# Nanobody substitutions against Group-specific protein from Bacillota

The target, Group-specific protein: MKFYIGSGMKNSRLVQYYAGILKKNGWQQTYDWTVHVNQEVSARDICGYAEAEKQGIADSDAVILLLPAGRGSHVELGMALAWNKKIYLCTSNREDFSIENTVAFYELPQVVRLTGTADENLKRIMEG

The starting nanobody, numbered sequentially along its chain: QVQLVESGGGLVQPRGSLRLSCAASGFTFKYLDMSWYRQAPGKEREMVSTISSSGDFTNYSDSVKGRFTISRDNAKNTVYLHMNSLKPEDTAVYYCNAPGLTNVPWGQGTQVTVSS

Predicted starting complex, target first:
């Protein structure tokens, strides 16, 4: 199974935790954006990173998005929806899916919403 | 098929210079950061230098700062390592890789040997 994980930049350690467990279980990460979160970047670099992220989603079987997530991750959700990817949207805060906080696109049947701990969510992702 | 082919290594005297090349294929080189690594006998592979996808920013390990220069030519899908003021401690097999691509196999590397 090939996967891409998106989240906000402040969640890079949690992304690495999810990715580490999946890779230990035989999954292949398509692109790891966390390798450059602490590096200086130019406007030209950002465009290259966006293309690499886009290709990482296109090459994946599953897209995993960790809340809280920024605007870039919502664009990634849109791409994953349009390309008919398997989508896991994960949070440890059930209020992210309350009527007050949800986003209409979170509620599409294609999106698997997971509200457990990281380990609980990972088990459900690996089970299918 | 992803391939990384390192070249330009050799035997060199202390304080000498070498230019390493890494030719990349099978992925979109210009979108990705590229890094040089090295592995001395009996040691773990260590990062030497990284260059951003555009080439605008570079980073170096403390052991090579001021002596090595990383560069890239996105038209030729090639990353370079210009090594100056070489020391016996720089003796290693040198490898390139794209750190954002987690499943790219390592190339054969290129041996750099600095005589003592």
């Amino acid at each position: 199974m090939k996967f891409y994980i998106g989240s906000g930049m402040k969640n890079s350690r949690l992304v690495q935790y999810y990715a580490g467990i999946l890779k230990k279980n035989g999954w292949q990460q398509t692109y790891d954006w966390t390798v450059h979160v602490n590096q200086e970047v130019s406007a030209r670099d950002i465009c290259g990173y966006a293309e690499a992220e886009k290709q990482g989603i296109a090459d994946s079987d599953a897209v995993i998005l960790l809340l809280p997530a920024g605007r870039g991750s919502h664009v990634e959700l849109g791409m994953a929806l349009a390309w008919n990817k398997k989508i896991y949207l994960c949070t440890s805060n059930r209020e992210d899916f309350s009527i007050e906080n949800t986003v209409a696109f979170y509620e599409l049947p294609q999106v698997v919403r997971l509200t457990g701990t990281a380990d609980e969510n990972l088990k459900r992702i690996m089970e299918g | 098929q992803v391939q990384l082919v390192e070249s330009g290594g050799g035997l060199v005297q202390p304080r000498g210079s070498l230019r390493l090349s890494c030719a990349a294929s099978g992925f979109t080189f210009k979108y990705l950061d590229m890094s040089w690594y090295r592995q001395a006998p009996g040691k773990e592979r260590e990062m030497v230098s990284t260059i951003s996808s555009s080439g605008d920013f570079t980073n170096y390990s403390d052991s090579v700062k001021g002596r090595f220069t990383i560069s890239r030519d996105n038209a030729k899908n090639t990353v370079y390592l210009h090594m100056n003021s070489l020391k016996p401690e720089d003796t290693a097999v040198y490898y390139c890789n794209a750190p954002g691509l987690t499943n790219v196999p390592w190339g054969q590397g290129t041996q750099v040997t600095v005589s003592s």

All structures and binding effects described here were computational predictions, with no experimental measurements behind them.

## S53K

The first mutant placed lysine at CDR2 position 53, where the binder's serine had hydrogen bonded to target D45. Predicted affinity fell sharply, and the starting design remained the incumbent. No reliable binding geometry emerged. Although lysine could complement an aspartate in charge, its long side chain probably did not fit the space that serine had occupied.

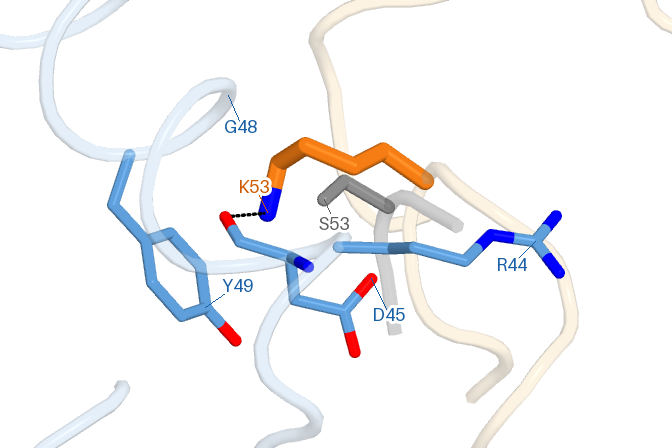
S53K is shown with target R44, D45, G48 and Y49, the old side chain in gray, the new one in orange and target residues in blue. Throughout, dashed lines are the polar contacts of just the one model drawn; some don't hold up in repeat predictions, and the text doesn't count them.

## G55D/F57Y/G100E

In the binder's CDR2, G55 had grazed target D45, and F57 had rested against target E40, V41 and S42. In CDR3, G100 had formed a backbone-to-backbone hydrogen bond with target D32. The mutant replacing all three was predicted to bind much worse and was discarded. Its placement was uncertain. New carboxylates near target D45 and D32 may have been repelled, but the substitutions could not be judged separately.

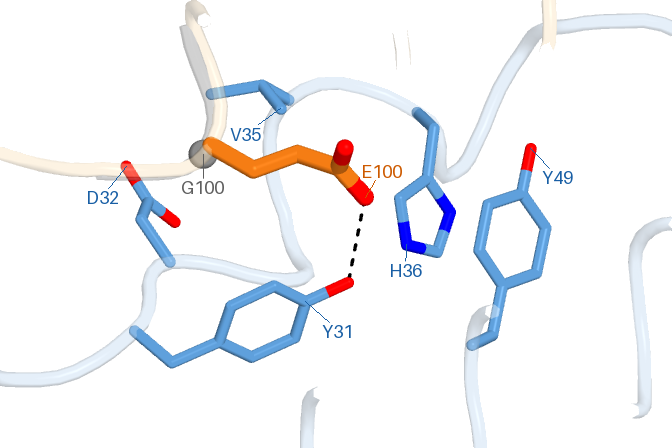
G100E is shown with target Y31, D32, V35, H36 and Y49.

## Y31K/F57V

This mutant replaced two aromatic binder residues: Y31 in CDR1, which had lain against target G48 and E51, and F57, which had covered target E40 through S42. Predicted affinity fell, and the incumbent stayed. K31 only skimmed the tyrosine's partners, V57 reached just E40, and binder L32 lost its contact with target Y31. Reduced packing was a plausible cause.

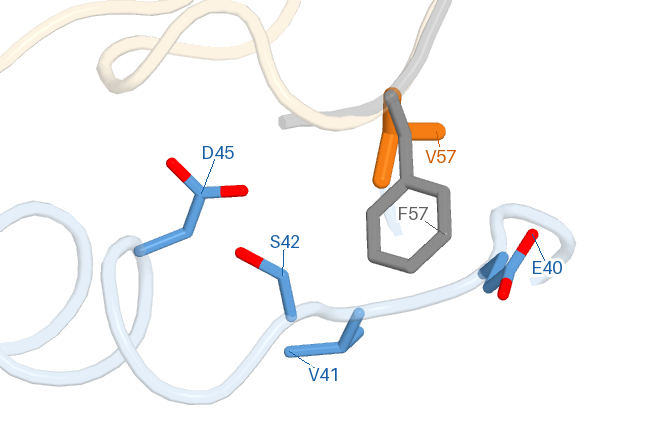
F57V is shown with target E40, V41, S42 and D45.

## D56L/G100W

Binder D56 had hydrogen bonded to target S42 and formed a salt bridge with R44, while lying close to the like-charged D45. It became leucine, and G100, the backbone partner of target D32, became tryptophan. The mutant was predicted to bind far worse and was dropped. It had no dependable docked structure. Leucine could not supply the polar bonds, and an indole may have crowded the backbone pairing.

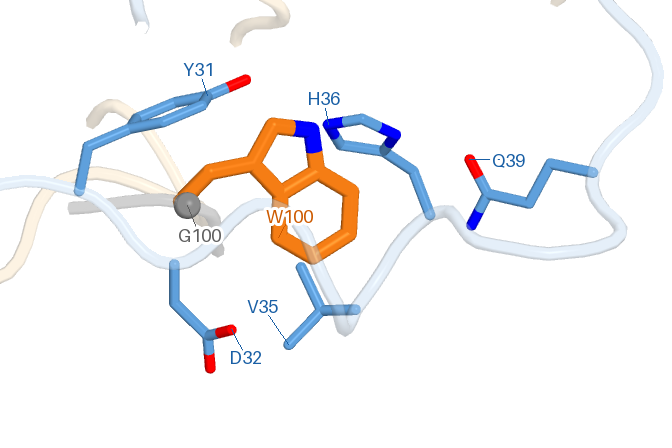
G100W is shown with target Y31, D32, V35, H36 and Q39.

## L32A

The binder's CDR1 leucine, which had leaned on target Y31, was shortened to alanine. Predicted affinity dropped steeply, so the leucine stayed. A32 made no persistent contact with the target, and binder L101 now touched target Y31. That replacement evidently did not compensate, suggesting that position 32 needed enough bulk to reach the aromatic ring.

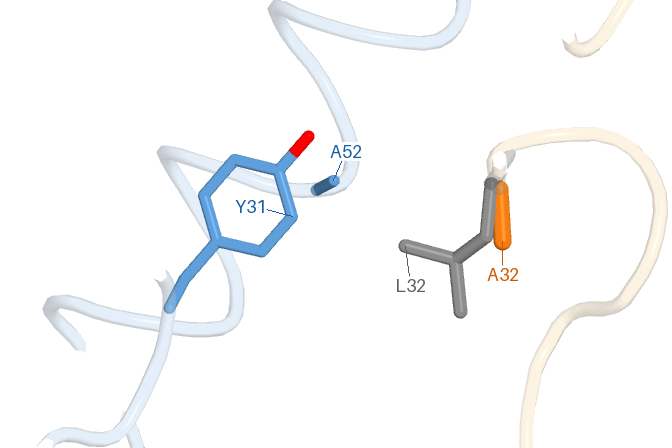
L32A is shown with target Y31 and A52.

## F57L/P99M/T102E

Along with F57, the cover for target E40 through S42, this mutant changed two binder CDR3 residues. P99 had brushed target V35, and T102 had touched target Q29 and hydrogen bonded to its backbone. The combination was predicted to bind much worse and was not kept.

L57 retained the phenylalanine's partners, while M99 grazed target Y31, V35 and Q39. E102 traded Q29 for contact with target Q28 and a salt bridge to K23, and binder D33 gained a hydrogen bond to target H36. These contacts did not explain so large a decline.

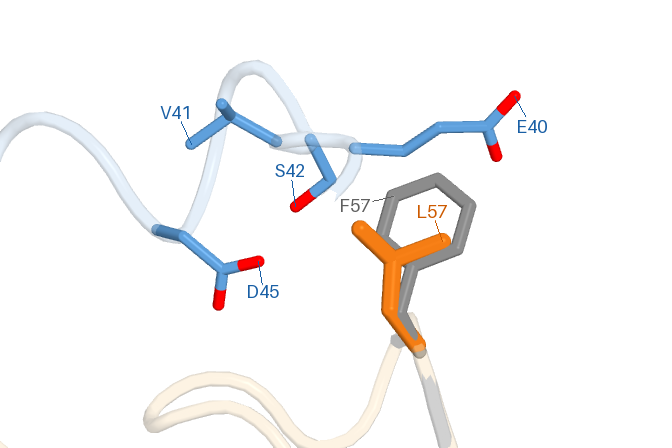
F57L is shown with target E40, V41, S42 and D45.

## S54A/G100D

Binder S54 had hydrogen bonded to target S42 and D45, engaged D45 through a backbone bond as well, and rested against R44. It became alanine, while G100, paired with target D32, became aspartate. A large fall in predicted affinity left the incumbent in place. The complex could not be modelled with confidence. Either the missing hydroxyl or an acid beside D32 could have been responsible.

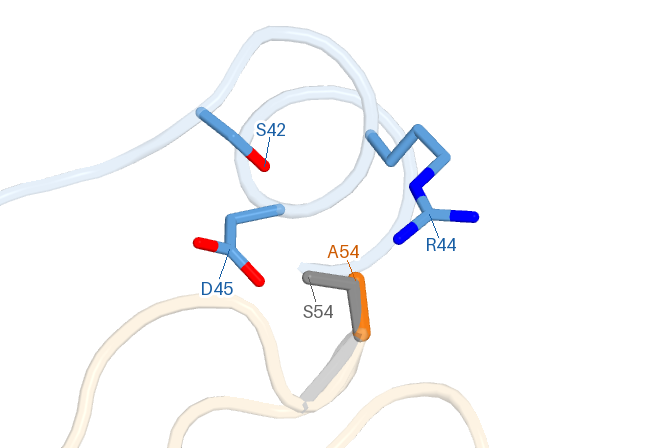
S54A is shown with target S42, R44 and D45, with the mutant laid onto the earlier design's pose.

## D56I

Here the binder aspartate that bonded to target S42 and R44 was replaced on its own. The mutant was predicted to bind worse and was set aside. I56 still touched S42, but the hydrogen bond and salt bridge were gone, and binder S54 lost contact with R44. Those interactions apparently outweighed any repulsion between the aspartate and target D45.

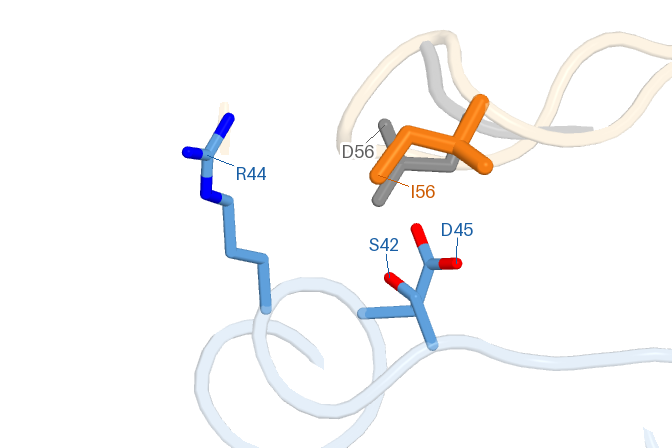
D56I is shown with target S42, R44 and D45.

## S53F

Phenylalanine replaced the binder's S53, a hydrogen-bonding partner of target D45. Predicted affinity fell a long way, and the incumbent was unchanged. The ring lay against target G48, with no bond to D45. Together with the lysine result, this suggested that the helical surface there tolerated large side chains poorly.

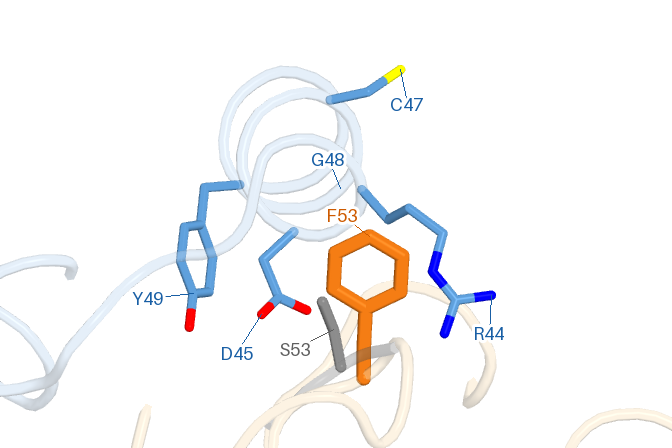
S53F is shown with target R44, D45, C47, G48 and Y49.

## L32Y

Binder L32, which had contacted target Y31, was enlarged to tyrosine. This mutant was predicted to bind better and became the incumbent. Y32 preserved the contact with target Y31 and also reached A52 on a target helix. The broader ring probably filled the space between them more fully, consistent with the cost of shrinking this residue to alanine.

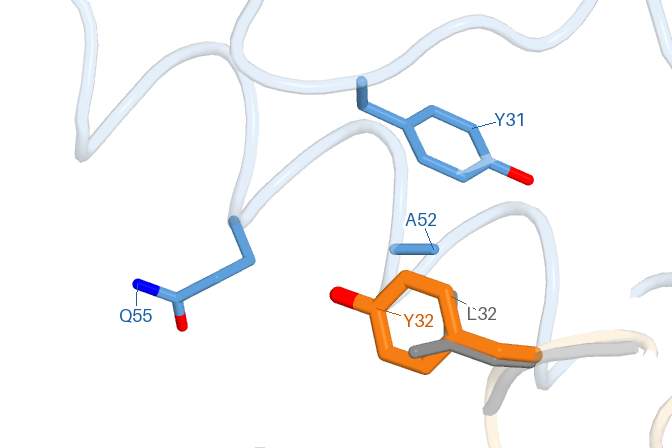
L32Y is shown with target Y31, A52 and Q55.

## S53F/N59L

In the new incumbent, binder S53 made side-chain and backbone hydrogen bonds to target D45 and touched Y49, whereas binder N59 had no lasting target contact. With both replaced, predicted affinity fell heavily, and neither substitution was retained. No trustworthy binding mode was found. The earlier result for S53F alone made it the likelier cause, leaving the effect of N59L unknown.

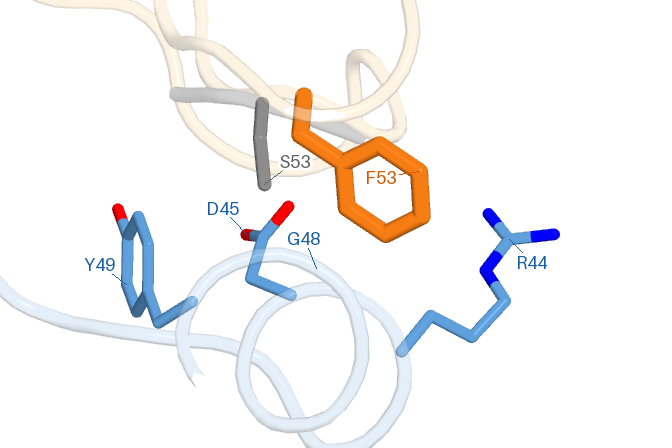
S53F is shown with target R44, D45, G48 and Y49.

## Y31S/D33E/S52H

All three binder residues had faced the same target helix: Y31 lay against G48 and E51, D33 hydrogen bonded to Y49, and S52 hydrogen bonded to D45. The mutant was predicted to bind far worse and was abandoned. Its orientation on the target was unresolved. Enlarging two short polar residues may have spoiled their bonding geometry, although no single substitution could be blamed.

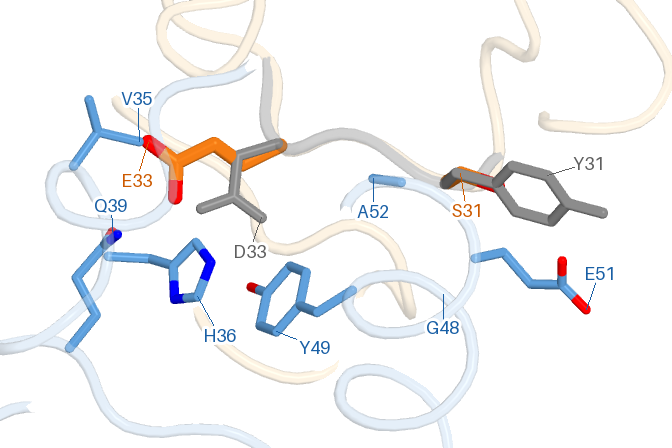
Y31S and D33E are shown with target V35, H36, Q39, G48, Y49, E51 and A52, with the mutant laid onto the earlier design's pose.

## S53P/F57R

Proline replaced binder S53, which had bonded to target D45 and touched Y49, and arginine replaced F57, which had rested on target E40 through S42. Predicted affinity rose, and both substitutions passed into the incumbent.

P53 nestled against D45 and Y49 without the serine's hydrogen bonds. R57 lay along target Q39 and hydrogen bonded to Y49, while binder N59 gained a hydrogen bond to Q39. A compact ring may have fitted where lysine and phenylalanine had not, and arginine offered both reach and hydrogen-bond donors. Their separate contributions remained unknown.

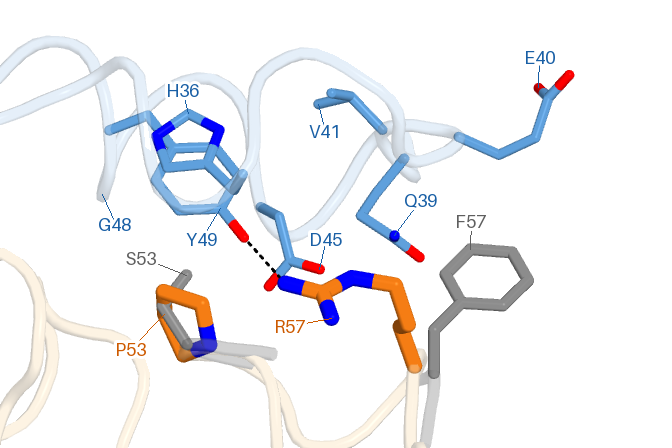
F57R and S53P are shown with target H36, Q39, E40, V41, D45, G48 and Y49.

## S54R/N59D/L101S

Binder S54 had touched target R44 and hydrogen bonded to D45, N59 had bonded to target Q39, and L101 had lightly contacted target T30 and Y31. Their joint replacement was predicted to bind much worse, so the incumbent stood. The model gave no credible docking arrangement. An arginine beside target R44 could have caused crowding and repulsion, but the other substitutions may also have mattered.

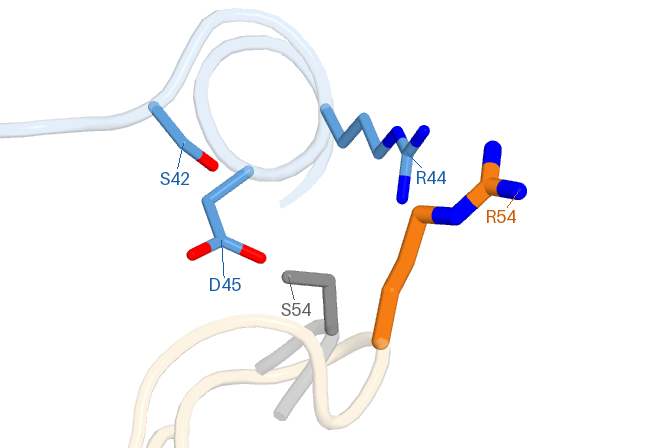
S54R is shown with target S42, R44 and D45.

## Y31K/R57K/L101V

In the binder, Y31 had covered target G48, E51 and A52, R57 had engaged target Q39 and Y49, and L101 had skimmed target T30 and Y31. Predicted affinity fell sharply when all three changed, and the mutant was dropped.

K31 kept only E51, and V101 settled against target Y31. K57 left the arginine's partners to touch target S42 and form a salt bridge with E40. Binder P99, T102 and N103 lost packing against target V35, Q29 and Q28, respectively. The new ion pair apparently could not offset these scattered losses.

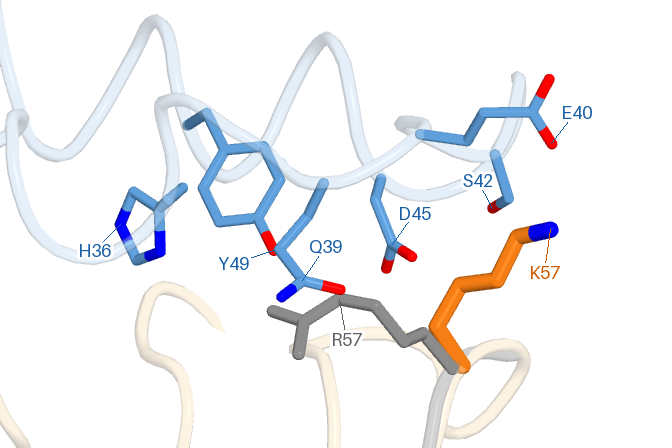
R57K is shown with target H36, Q39, E40, S42, D45 and Y49.

## S54Y/G55K/N103R

Binder S54 had engaged target R44 and D45, G55 had grazed D45, and N103 had rested against target Q28. With larger residues at all three positions, the mutant was predicted to bind far worse and was not carried forward.

Y54 touched R44 and D45 and kept the backbone hydrogen bond, but lost the side-chain bond. K55 still only brushed D45. R103 retained Q28 and added a salt bridge to target D59, while binder T102 lost packing against Q29. Removal of the serine's well-placed hydroxyl was one possible cause.

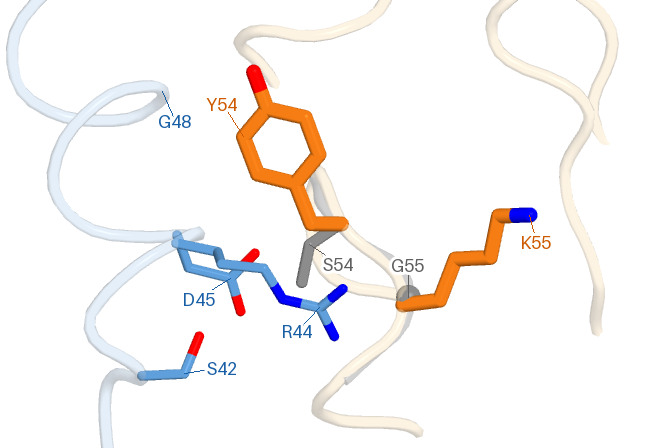
S54Y and G55K are shown with target S42, R44, D45 and G48.

## Y31N/T102S/V104A

This mutant shrank three binder residues. Y31 had contacted target G48, E51 and A52, T102 had touched and hydrogen bonded to target Q29, and V104 had no consistent partner on the target. Predicted affinity rose, making this the incumbent.

N31 kept G48 and E51, S102 only grazed target K23 and Q29, and A104 remained without steady contact. The contacts did not account for the gain or assign it to one substitution, but the tyrosine and the threonine's hydrogen bond were evidently dispensable in this combination.

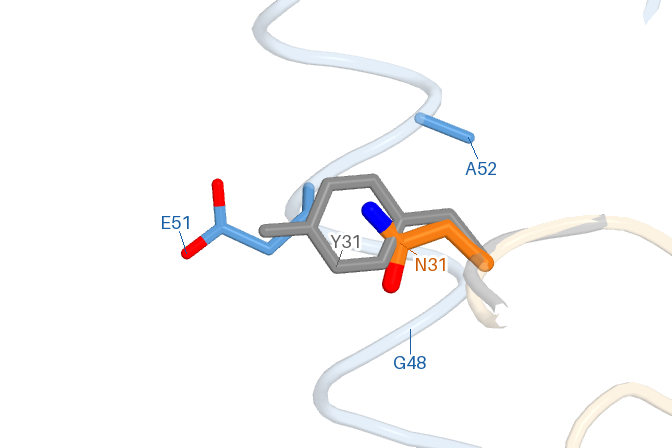
Y31N is shown with target G48, E51 and A52.

## R57K/P99Y

Lysine replaced binder R57, the partner of target Q39 and Y49, while tyrosine replaced P99, which had rested on target V35. The mutant was predicted to bind much worse, and the incumbent was retained. Y99 still met V35, and K57 again moved to target E40 and S42, forming a salt bridge with E40. Losing the bond to Y49 may have been costly, as may removing proline's constraint on CDR3.

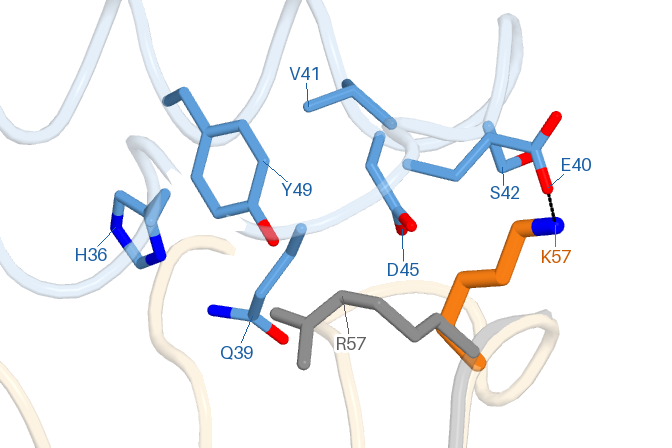
R57K is shown with target H36, Q39, E40, V41, S42, D45 and Y49.

## The final design and the target's preferences

The best design carried Y31N/L32Y/S53P/F57R/T102S/V104A. It was predicted to bind far better than the starting nanobody, with a confidently modelled interface.

Its sequence was: QVQLVESGGGLVQPRGSLRLSCAASGFTFKNYDMSWYRQAPGKEREMVSTISPSGDRTNYSDSVKGRFTISRDNAKNTVYLHMNSLKPEDTAVYYCNAPGLSNAPWGQGTQVTVSS

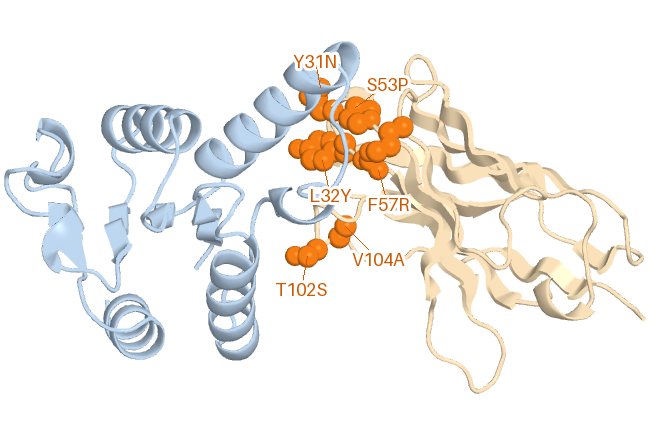
The whole final complex is shown with the target in pale blue, the binder in pale orange and the side chains that differ from the start as orange spheres.

The predictions favored a compact, largely polar CDR2 against target S42, R44 and D45. Binder S52 and S54 supplied short hydrogen-bond donors to D45, and D56 supplied a carboxylate for S42 and R44. Position 53 accommodated serine or proline. Target Y49 received hydrogen bonds from binder D33 and R57, while R57 and N59 engaged target Q39.

In CDR1, the predictions favored a large aromatic residue at binder position 32, spanning target Y31 and A52, with asparagine at position 31 sufficient against G48 and E51. In CDR3, binder G100 paired with the backbone of target D32, flanked by P99 against V35 and N103 against Q28.

The clearest changes to avoid, each predicted to weaken binding on its own, were lysine or phenylalanine at binder position 53, alanine at 32 and isoleucine at 56. Replacements of S54, P99 or G100, and lysine at 31 or 57, also accompanied lower predicted affinity, but only in combinations, so those warnings were less certain. Every mutant that gained a salt bridge was predicted to bind worse overall, which argued against adding charge pairs at the expense of existing packing and hydrogen bonds.